The surface this antibody Fv covered was made of helices and loops, with acidic side chains, a hydrophobic patch and a long loop whose backbone lay open to hydrogen bonding. It belonged to the omega subunit of DNA-directed RNA polymerase from Campylobacterales. All structures and binding outcomes here were predicted by a computer model, and none was measured.

The target sequence: MERLEERISRALKQVDNDRYVLAIAVGQRADELSKGAKPLLSQNTQKMKYTDIAIDEIASGLLKINGFTDKK

The starting antibody: VH: QVQLVQSGAEVKKPGSSVKVSCKASGGTFSKFVFSWVRQAPGQGLEYLGWIRVISDLTKYNEKFKGRVTITADKSTSTAYMELSSLRSEDTAVYYCARGERLRPHIYYPFEYWGQGTMVTVSS VL: DVVMTQSPLSLPVTLGQPASISCRSSQSLESQLSIGDLYWFQQRPGQSPRRLIYKISELDSGVPDRFSGSGSGTDFTLKISRVEAEDVGVYYCMQDLFSPYTFGQGTKLEIK

Antibody residues carry H: for the heavy chain or L: for the light chain and are numbered sequentially along each, while residues without a prefix are the target's. Each mutant was built on the running best and compared with it.

The first mutant had leucine in place of H:Arg52, and it was a poorer predicted binder than the starting design. From CDR-H2, the arginine had made a salt bridge with Asp16 and a hydrogen bond to the backbone of Gln14. A leucine side chain could offer neither, which probably explained the setback, although the mutant gave no reliable structure to inspect.

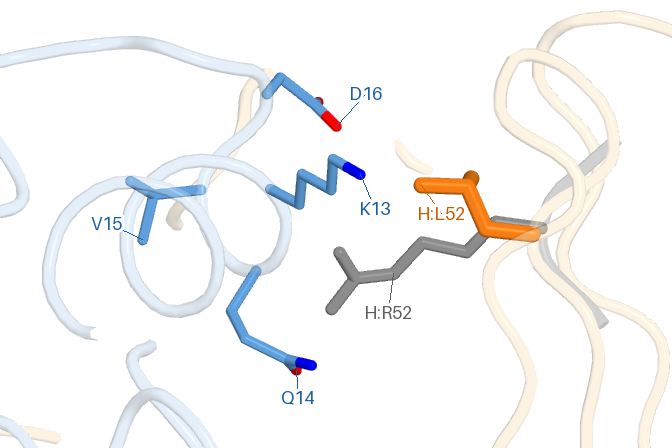
Leucine in place of H:Arg52 near Gln14 and Asp16, with the old side chain gray, the new one orange and target residues blue. The close-ups each come from a single predicted structure, whose polar contacts are dashed; the discussion ignores those that don't recur across predictions.

Lysine in place of L:Ile35, in CDR-L1, gave a better predicted binder and became the running best. Isoleucine had rested against Gly67, Phe68 and Thr69. Lysine kept only the Gly67 contact and the backbone hydrogen bond with Asn66. The contacts did not explain the gain, though a charged side chain may have suited a partly exposed position.

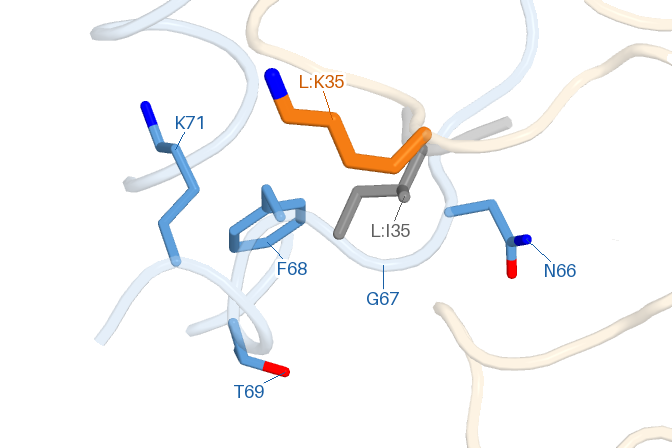
Lysine in place of L:Ile35, beside the target loop from Asn66 to Thr69.

Next came tryptophan in place of H:Arg101 with glutamine in place of L:Asp96, and the result was a far poorer predicted binder. The CDR-H3 arginine had paired with Asp16, and the CDR-L3 aspartate with Lys64. No trustworthy pose emerged. Removing complementary charges was a likely cause, but the blame could not be divided between the mutations.

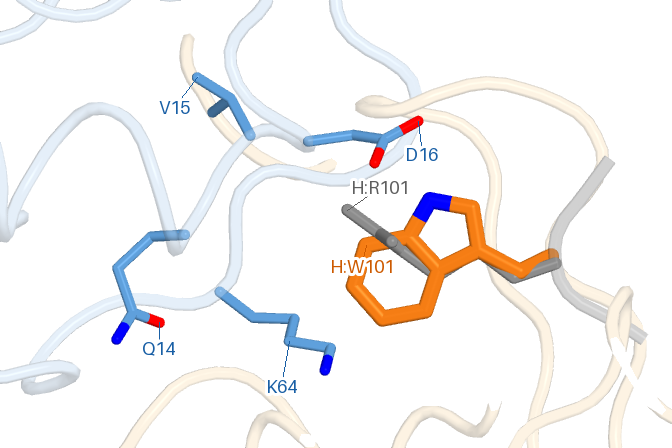
Tryptophan in place of H:Arg101, shown with Gln14, Val15, Asp16 and Lys64.

With valine in place of H:Leu57 and arginine in place of H:Tyr107, the antibody was a much poorer predicted binder. The leucine had leaned on Gln14, while the tyrosine's backbone had hydrogen-bonded to Lys64 and Asn66. This mutant could not be placed with confidence. Valine may have been too short, or arginine may have brought an unwelcome positive charge toward Lys64.

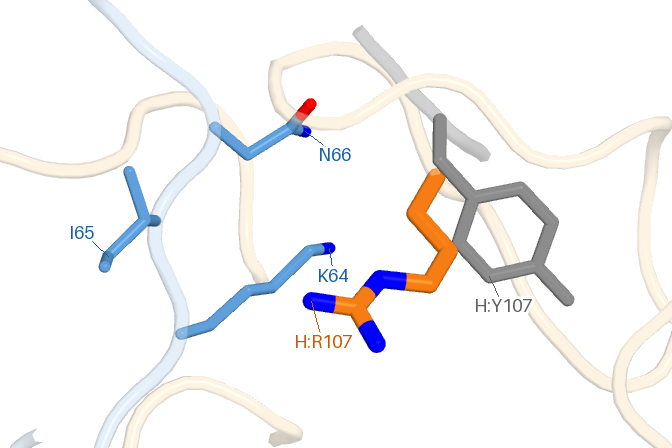
Arginine in place of H:Tyr107, near Lys64, Ile65 and Asn66.

Lysine in place of H:Arg52, together with proline in place of H:His105, made a better predicted binder. In the running best, the arginine had been bonding only to the Gln14 backbone; lysine kept that bond and also bridged to Asp16. In CDR-H3, proline lay on Val15 and Val21, giving up histidine's contacts with Ile65 and Phe68 and its backbone bond with Gly67. Either the recovered charge pair or the nonpolar ring against the valines could have helped, and both mutations were carried forward.

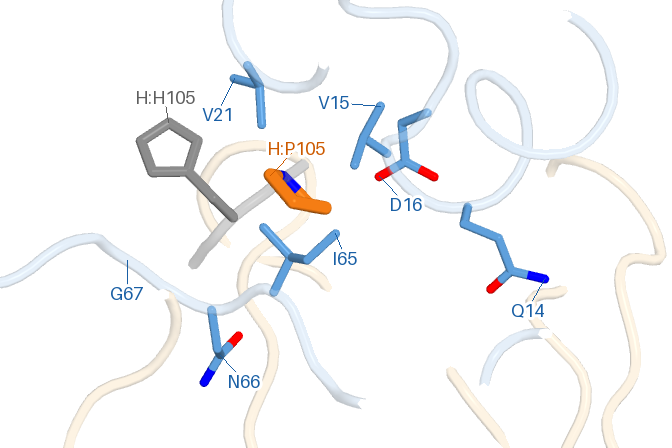
Proline in place of H:His105, shown with Val15, Val21, Ile65 and Gly67.

A mutant with tryptophan in place of H:Pro105 and asparagine in place of H:Tyr108 came out as a poorer predicted binder. Tryptophan reached beyond the valines to Ile65 and Asn66, and its backbone bonded to Asp16. But asparagine lost the tyrosine's glancing contact with Lys64 and Asn66, H:Tyr107 let go of Lys64, and H:Lys52 lost its salt bridge. Those losses may have outweighed the extra packing.

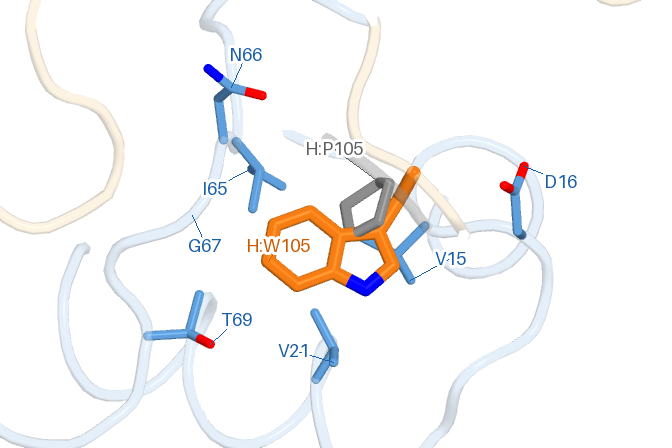
Tryptophan in place of H:Pro105, among Val15, Asp16, Val21, Ile65 and Asn66.

Arginine in place of H:Pro104, phenylalanine in place of H:Pro105 and serine in place of L:Asp37 together produced a better predicted binder, the new running best. Arginine stayed against Asp16 and added a salt bridge with Asp18. Phenylalanine extended the packing from Val15 and Val21 to Ile65 and Asn66, with a backbone bond to Asp16. Serine made no lasting contact where aspartate had only grazed Lys64. A cation by the acidic loop and a ring on the hydrophobic patch both made chemical sense, though neither was tested alone.

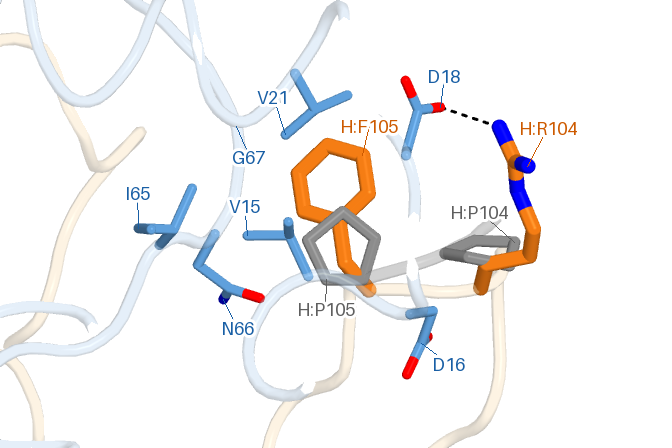
Phenylalanine in place of H:Pro105 and arginine in place of H:Pro104, with Val15, Asp16, Asp18, Val21 and Ile65.

The following mutant combined lysine in place of H:Ile54, proline in place of H:Arg104 and isoleucine in place of H:Phe105, and was a poorer predicted binder. Position H:54 had no stable contact before or after. Proline gave up the Asp18 salt bridge, while isoleucine held the hydrophobic patch but lost Asn66 and the backbone bond to Asp16. H:Lys52 also parted from Asp16, so a looser hold on the acidic loop was a plausible reason.

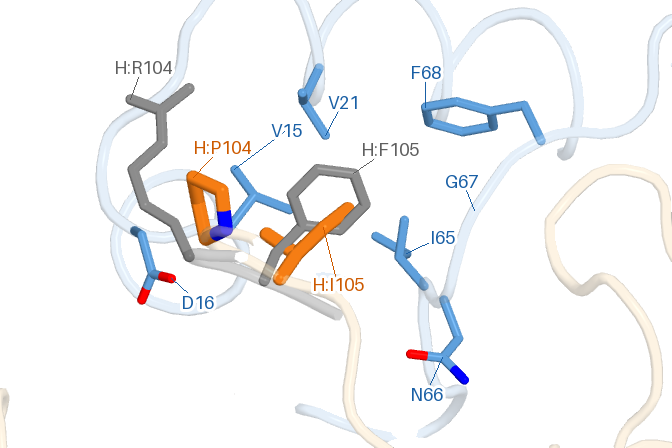
Isoleucine in place of H:Phe105 and proline in place of H:Arg104, with Val15, Asp16, Val21 and Ile65.

Proline in place of H:Arg104, this time with serine in place of H:Ile106 and alanine in place of L:Ser99, yielded a comparable predicted binder, and the running best stood. Serine still touched Asn66, and alanine kept the packing and backbone bond with Leu62. The Asp18 bridge disappeared, while H:Phe105 shifted from Val15 and Asp16 toward Gly67 and Phe68. That bridge therefore seemed dispensable, at least in this company.

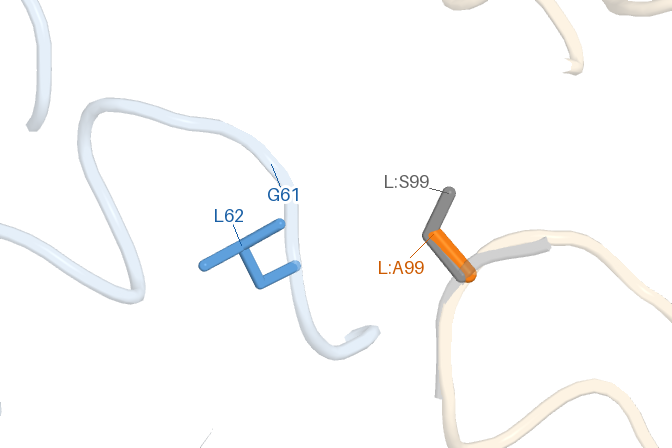
Alanine in place of L:Ser99, beside Gly61 and Leu62.

A single mutation, aspartate in place of L:Tyr39, left a poorer predicted binder. The tyrosine had only brushed Lys64, and aspartate, despite its opposite charge, formed no steady contact with the target. L:Asp96 also stopped packing against Lys64. Perhaps the ring had helped organize the residues around that lysine.

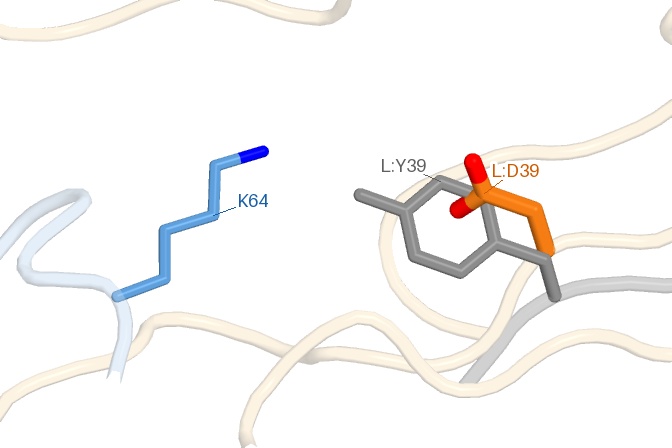
Aspartate in place of L:Tyr39, shown with Lys64.

When arginine in place of H:Lys59 was joined by asparagine in place of L:Ser31 and arginine in place of L:Ser34, the mutant was a far poorer predicted binder. The lysine had bonded to the Ser60 backbone, L:Ser31 to Glu32 and Thr69, and L:Ser34 backbone to backbone with Gly67. Larger residues may have crowded the close fit of CDR-L1, but without a dependable pose that remained a guess.

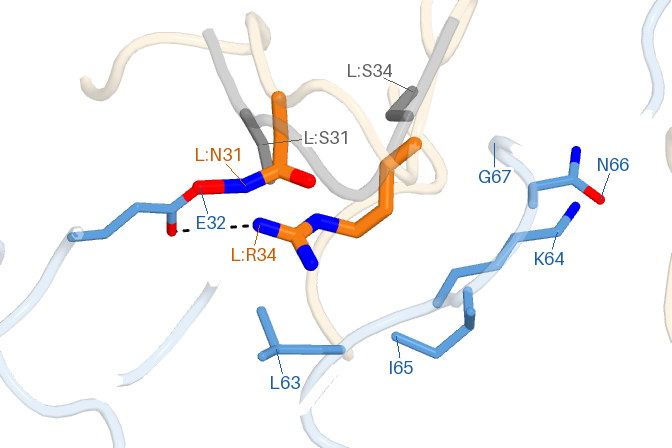
Arginine in place of L:Ser34 and asparagine in place of L:Ser31, with Glu32 and the stretch from Leu63 to Gly67.

Serine in place of H:Lys52 and phenylalanine in place of H:Leu57, both in CDR-H2, made for a poorer predicted binder. Phenylalanine kept the Gln14 contact and added Lys13, but serine lost the lysine's bonds to Gln14 and Asp16. Taken with the earlier leucine, this suggested that H:52 needed a long, positive side chain.

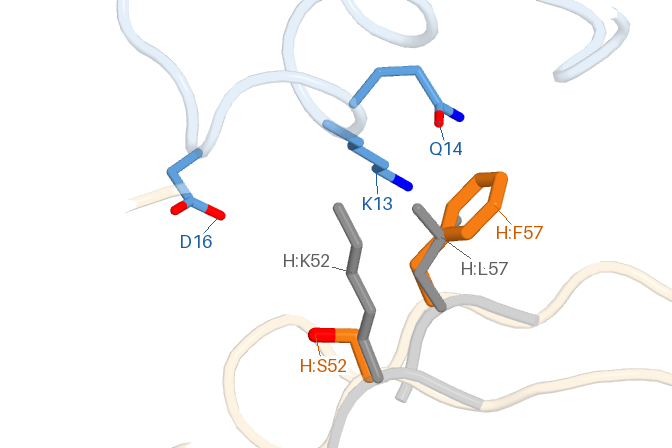
Phenylalanine in place of H:Leu57 and serine in place of H:Lys52, near Lys13, Gln14 and Asp16.

Another mutant carried tyrosine in place of H:Phe105, arginine in place of L:Leu33 and isoleucine in place of L:Phe98, and it proved a poorer predicted binder. Tyrosine reproduced the old ring's contacts, and isoleucine still met Leu40. The leucine had nestled among Ala25, Arg29, Leu63 and Phe68; arginine gained a salt bridge with Glu32 but left Ala25 and Phe68 and sat near the like charge of Arg29. That repulsion may have cost something, as may the accompanying loss of the bridge from H:Lys52 to Asp16.

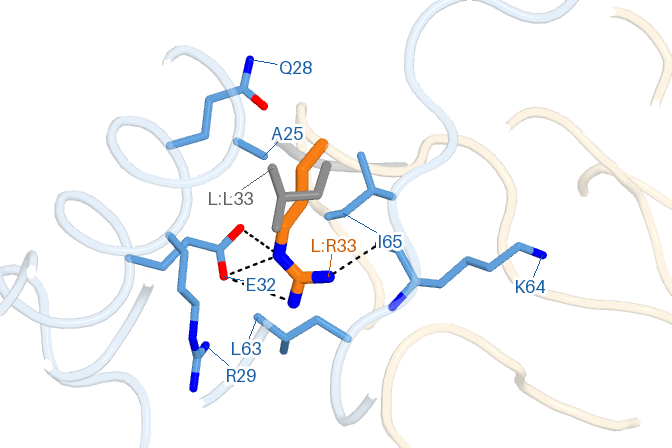
Arginine in place of L:Leu33, among Ala25, Gln28, Arg29, Glu32 and Leu63.

Tyrosine in place of H:Phe105, now paired with valine in place of L:Leu33, gave a better predicted binder, and both entered the running best. Tyrosine kept the phenylalanine's contacts and added Gly67. Valine traded Ala25 and Arg29 for Ile65 while retaining Leu63, Phe68 and the backbone bond with Asn66. Since the previous mutant shared the tyrosine, its trouble probably lay in its light-chain mutations, and a compact nonpolar residue seemed to suit L:33.

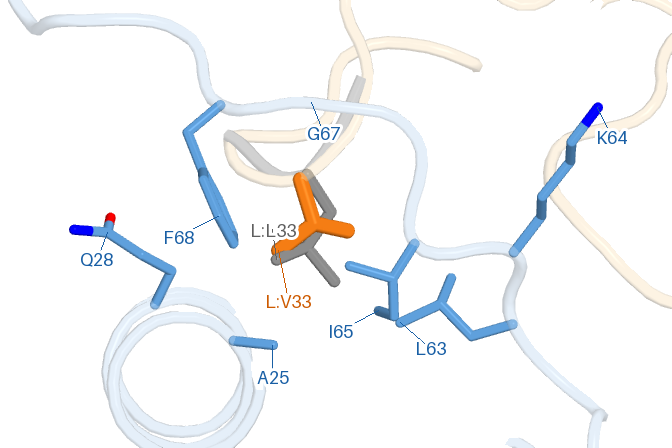
Valine in place of L:Leu33, shown with Ala25, Leu63, Ile65 and Phe68.

Asparagine in place of H:Tyr105, lysine in place of L:Tyr39 and glycine in place of L:Leu97 added up to a far poorer predicted binder. Asparagine bonded to the Ile65 backbone but kept only Val15 from the ring's broad packing. Lysine put a positive charge next to Lys64, and glycine preserved the backbone bond with Lys64 while losing Leu63. Lost hydrophobic contact and charge repulsion could each have contributed.

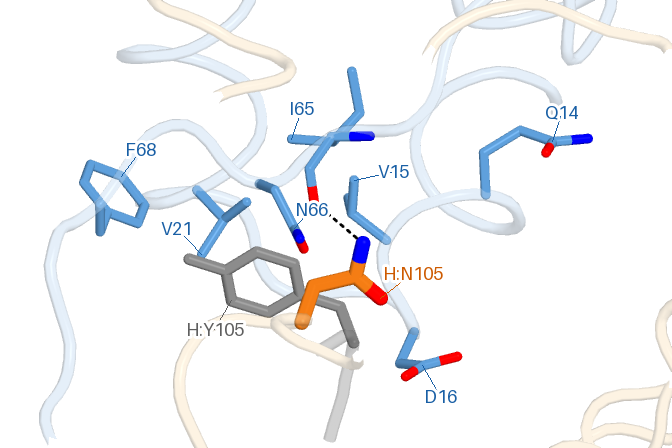
Asparagine in place of H:Tyr105, with Val15, Val21, Ile65 and Asn66.

With tyrosine in place of H:Arg104 and leucine in place of L:Gln32, the design became a poorer predicted binder. Tyrosine lay against Asp16 and made no bridge to Asp18. Leucine kept the glutamine's backbone bonds and its packing on Gln28 and Glu32, and even reached Lys71, but could not hydrogen-bond to Asp31. Because the Asp18 bridge had once been lost without net harm, suspicion fell partly on the leucine.

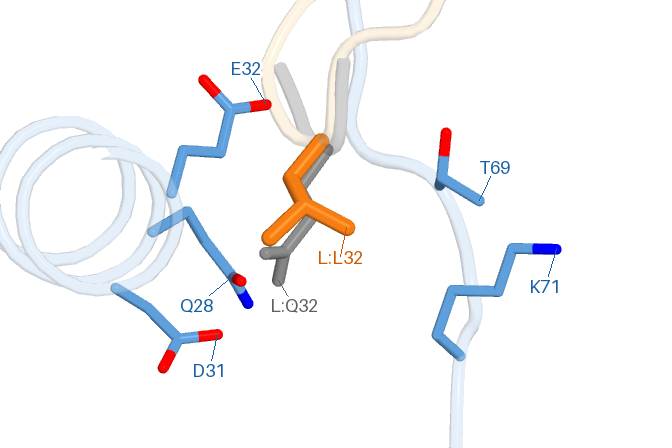
Leucine in place of L:Gln32, near Gln28, Asp31, Glu32, Thr69 and Lys71.

On its own, leucine in place of H:Tyr105 resulted in a poorer predicted binder. It touched Val15, Asp16 and Val21, but lost Ile65, Asn66, Gly67 and the backbone bond to Asp16. Hydrophobicity alone was apparently not enough to match a ring that spanned from the valines to the long loop.

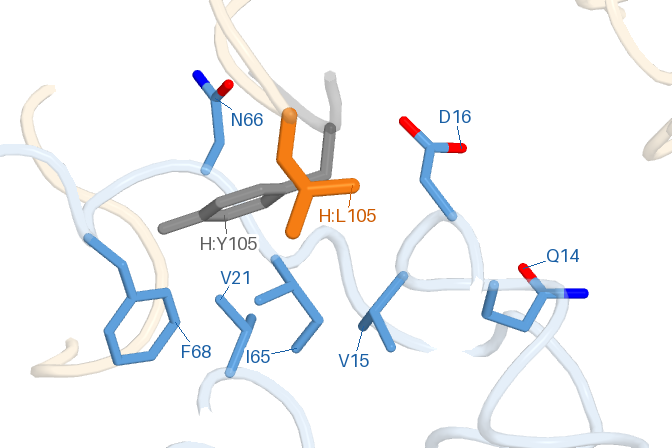
Leucine in place of H:Tyr105, with Val15, Asp16, Val21, Ile65 and Asn66.

Serine in place of H:Tyr108 came with tyrosine in place of L:Gln32, and this mutant was a poorer predicted binder. Serine lost the faint contacts with Lys64 and Asn66. The new tyrosine hydrogen-bonded to the target's Lys35 but merely rested on Asp31. As in the earlier mutant lacking H:Tyr108, H:Lys52 lost its salt bridge and H:Tyr107 its packing on Lys64, hinting that H:Tyr108 played a supporting role.

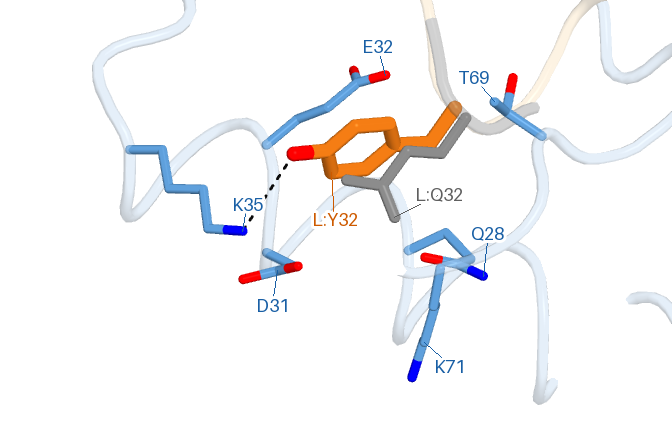
Tyrosine in place of L:Gln32, beside the target's Gln28, Asp31, Glu32 and Lys35.

The best design overall carried H:Lys52, H:Arg104, H:Tyr105, L:Val33, L:Lys35 and L:Ser37. It was a far better predicted binder than the start, with a confidently modelled interface.

Its sequence: VH: QVQLVQSGAEVKKPGSSVKVSCKASGGTFSKFVFSWVRQAPGQGLEYLGWIKVISDLTKYNEKFKGRVTITADKSTSTAYMELSSLRSEDTAVYYCARGERLRRYIYYPFEYWGQGTMVTVSS VL: DVVMTQSPLSLPVTLGQPASISCRSSQSLESQVSKGSLYWFQQRPGQSPRRLIYKISELDSGVPDRFSGSGSGTDFTLKISRVEAEDVGVYYCMQDLFSPYTFGQGTKLEIK

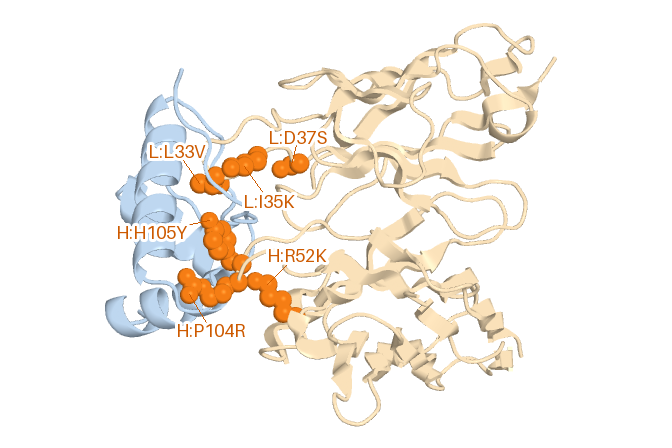
The whole final complex, with the target pale blue, the binder pale orange and the side chains that differ from the start as orange spheres.

What, then, did this target want? At its acidic loop, the predictions favored long, positive side chains, with H:Lys52 and H:Arg101 on Asp16 and, less critically, H:Arg104 on Asp18. Over Val15, Val21 and Ile65, they favored tyrosine or phenylalanine at H:105, and against Leu63, Ile65 and Phe68, a compact hydrophobic residue at L:33. The long loop from Leu62 to Thr69 was held largely by backbone hydrogen bonds from CDR-L1, CDR-L3 and H:Tyr107, with L:Asp96 answering the charge of Lys64. On the neighboring helix, the polar L:Ser31 and L:Gln32 bonded to Glu32 and Asp31.

The predictions argued against removing the charged partners of Asp16 and Lys64, bringing positive charge near Lys64 or Arg29, enlarging L:Ser31 and L:Ser34, or replacing L:Gln32, although most of that evidence came from combined mutations. They also favored keeping L:Tyr39 and probably H:Tyr108, aromatic residues that seemed to matter more than their faint contacts suggested.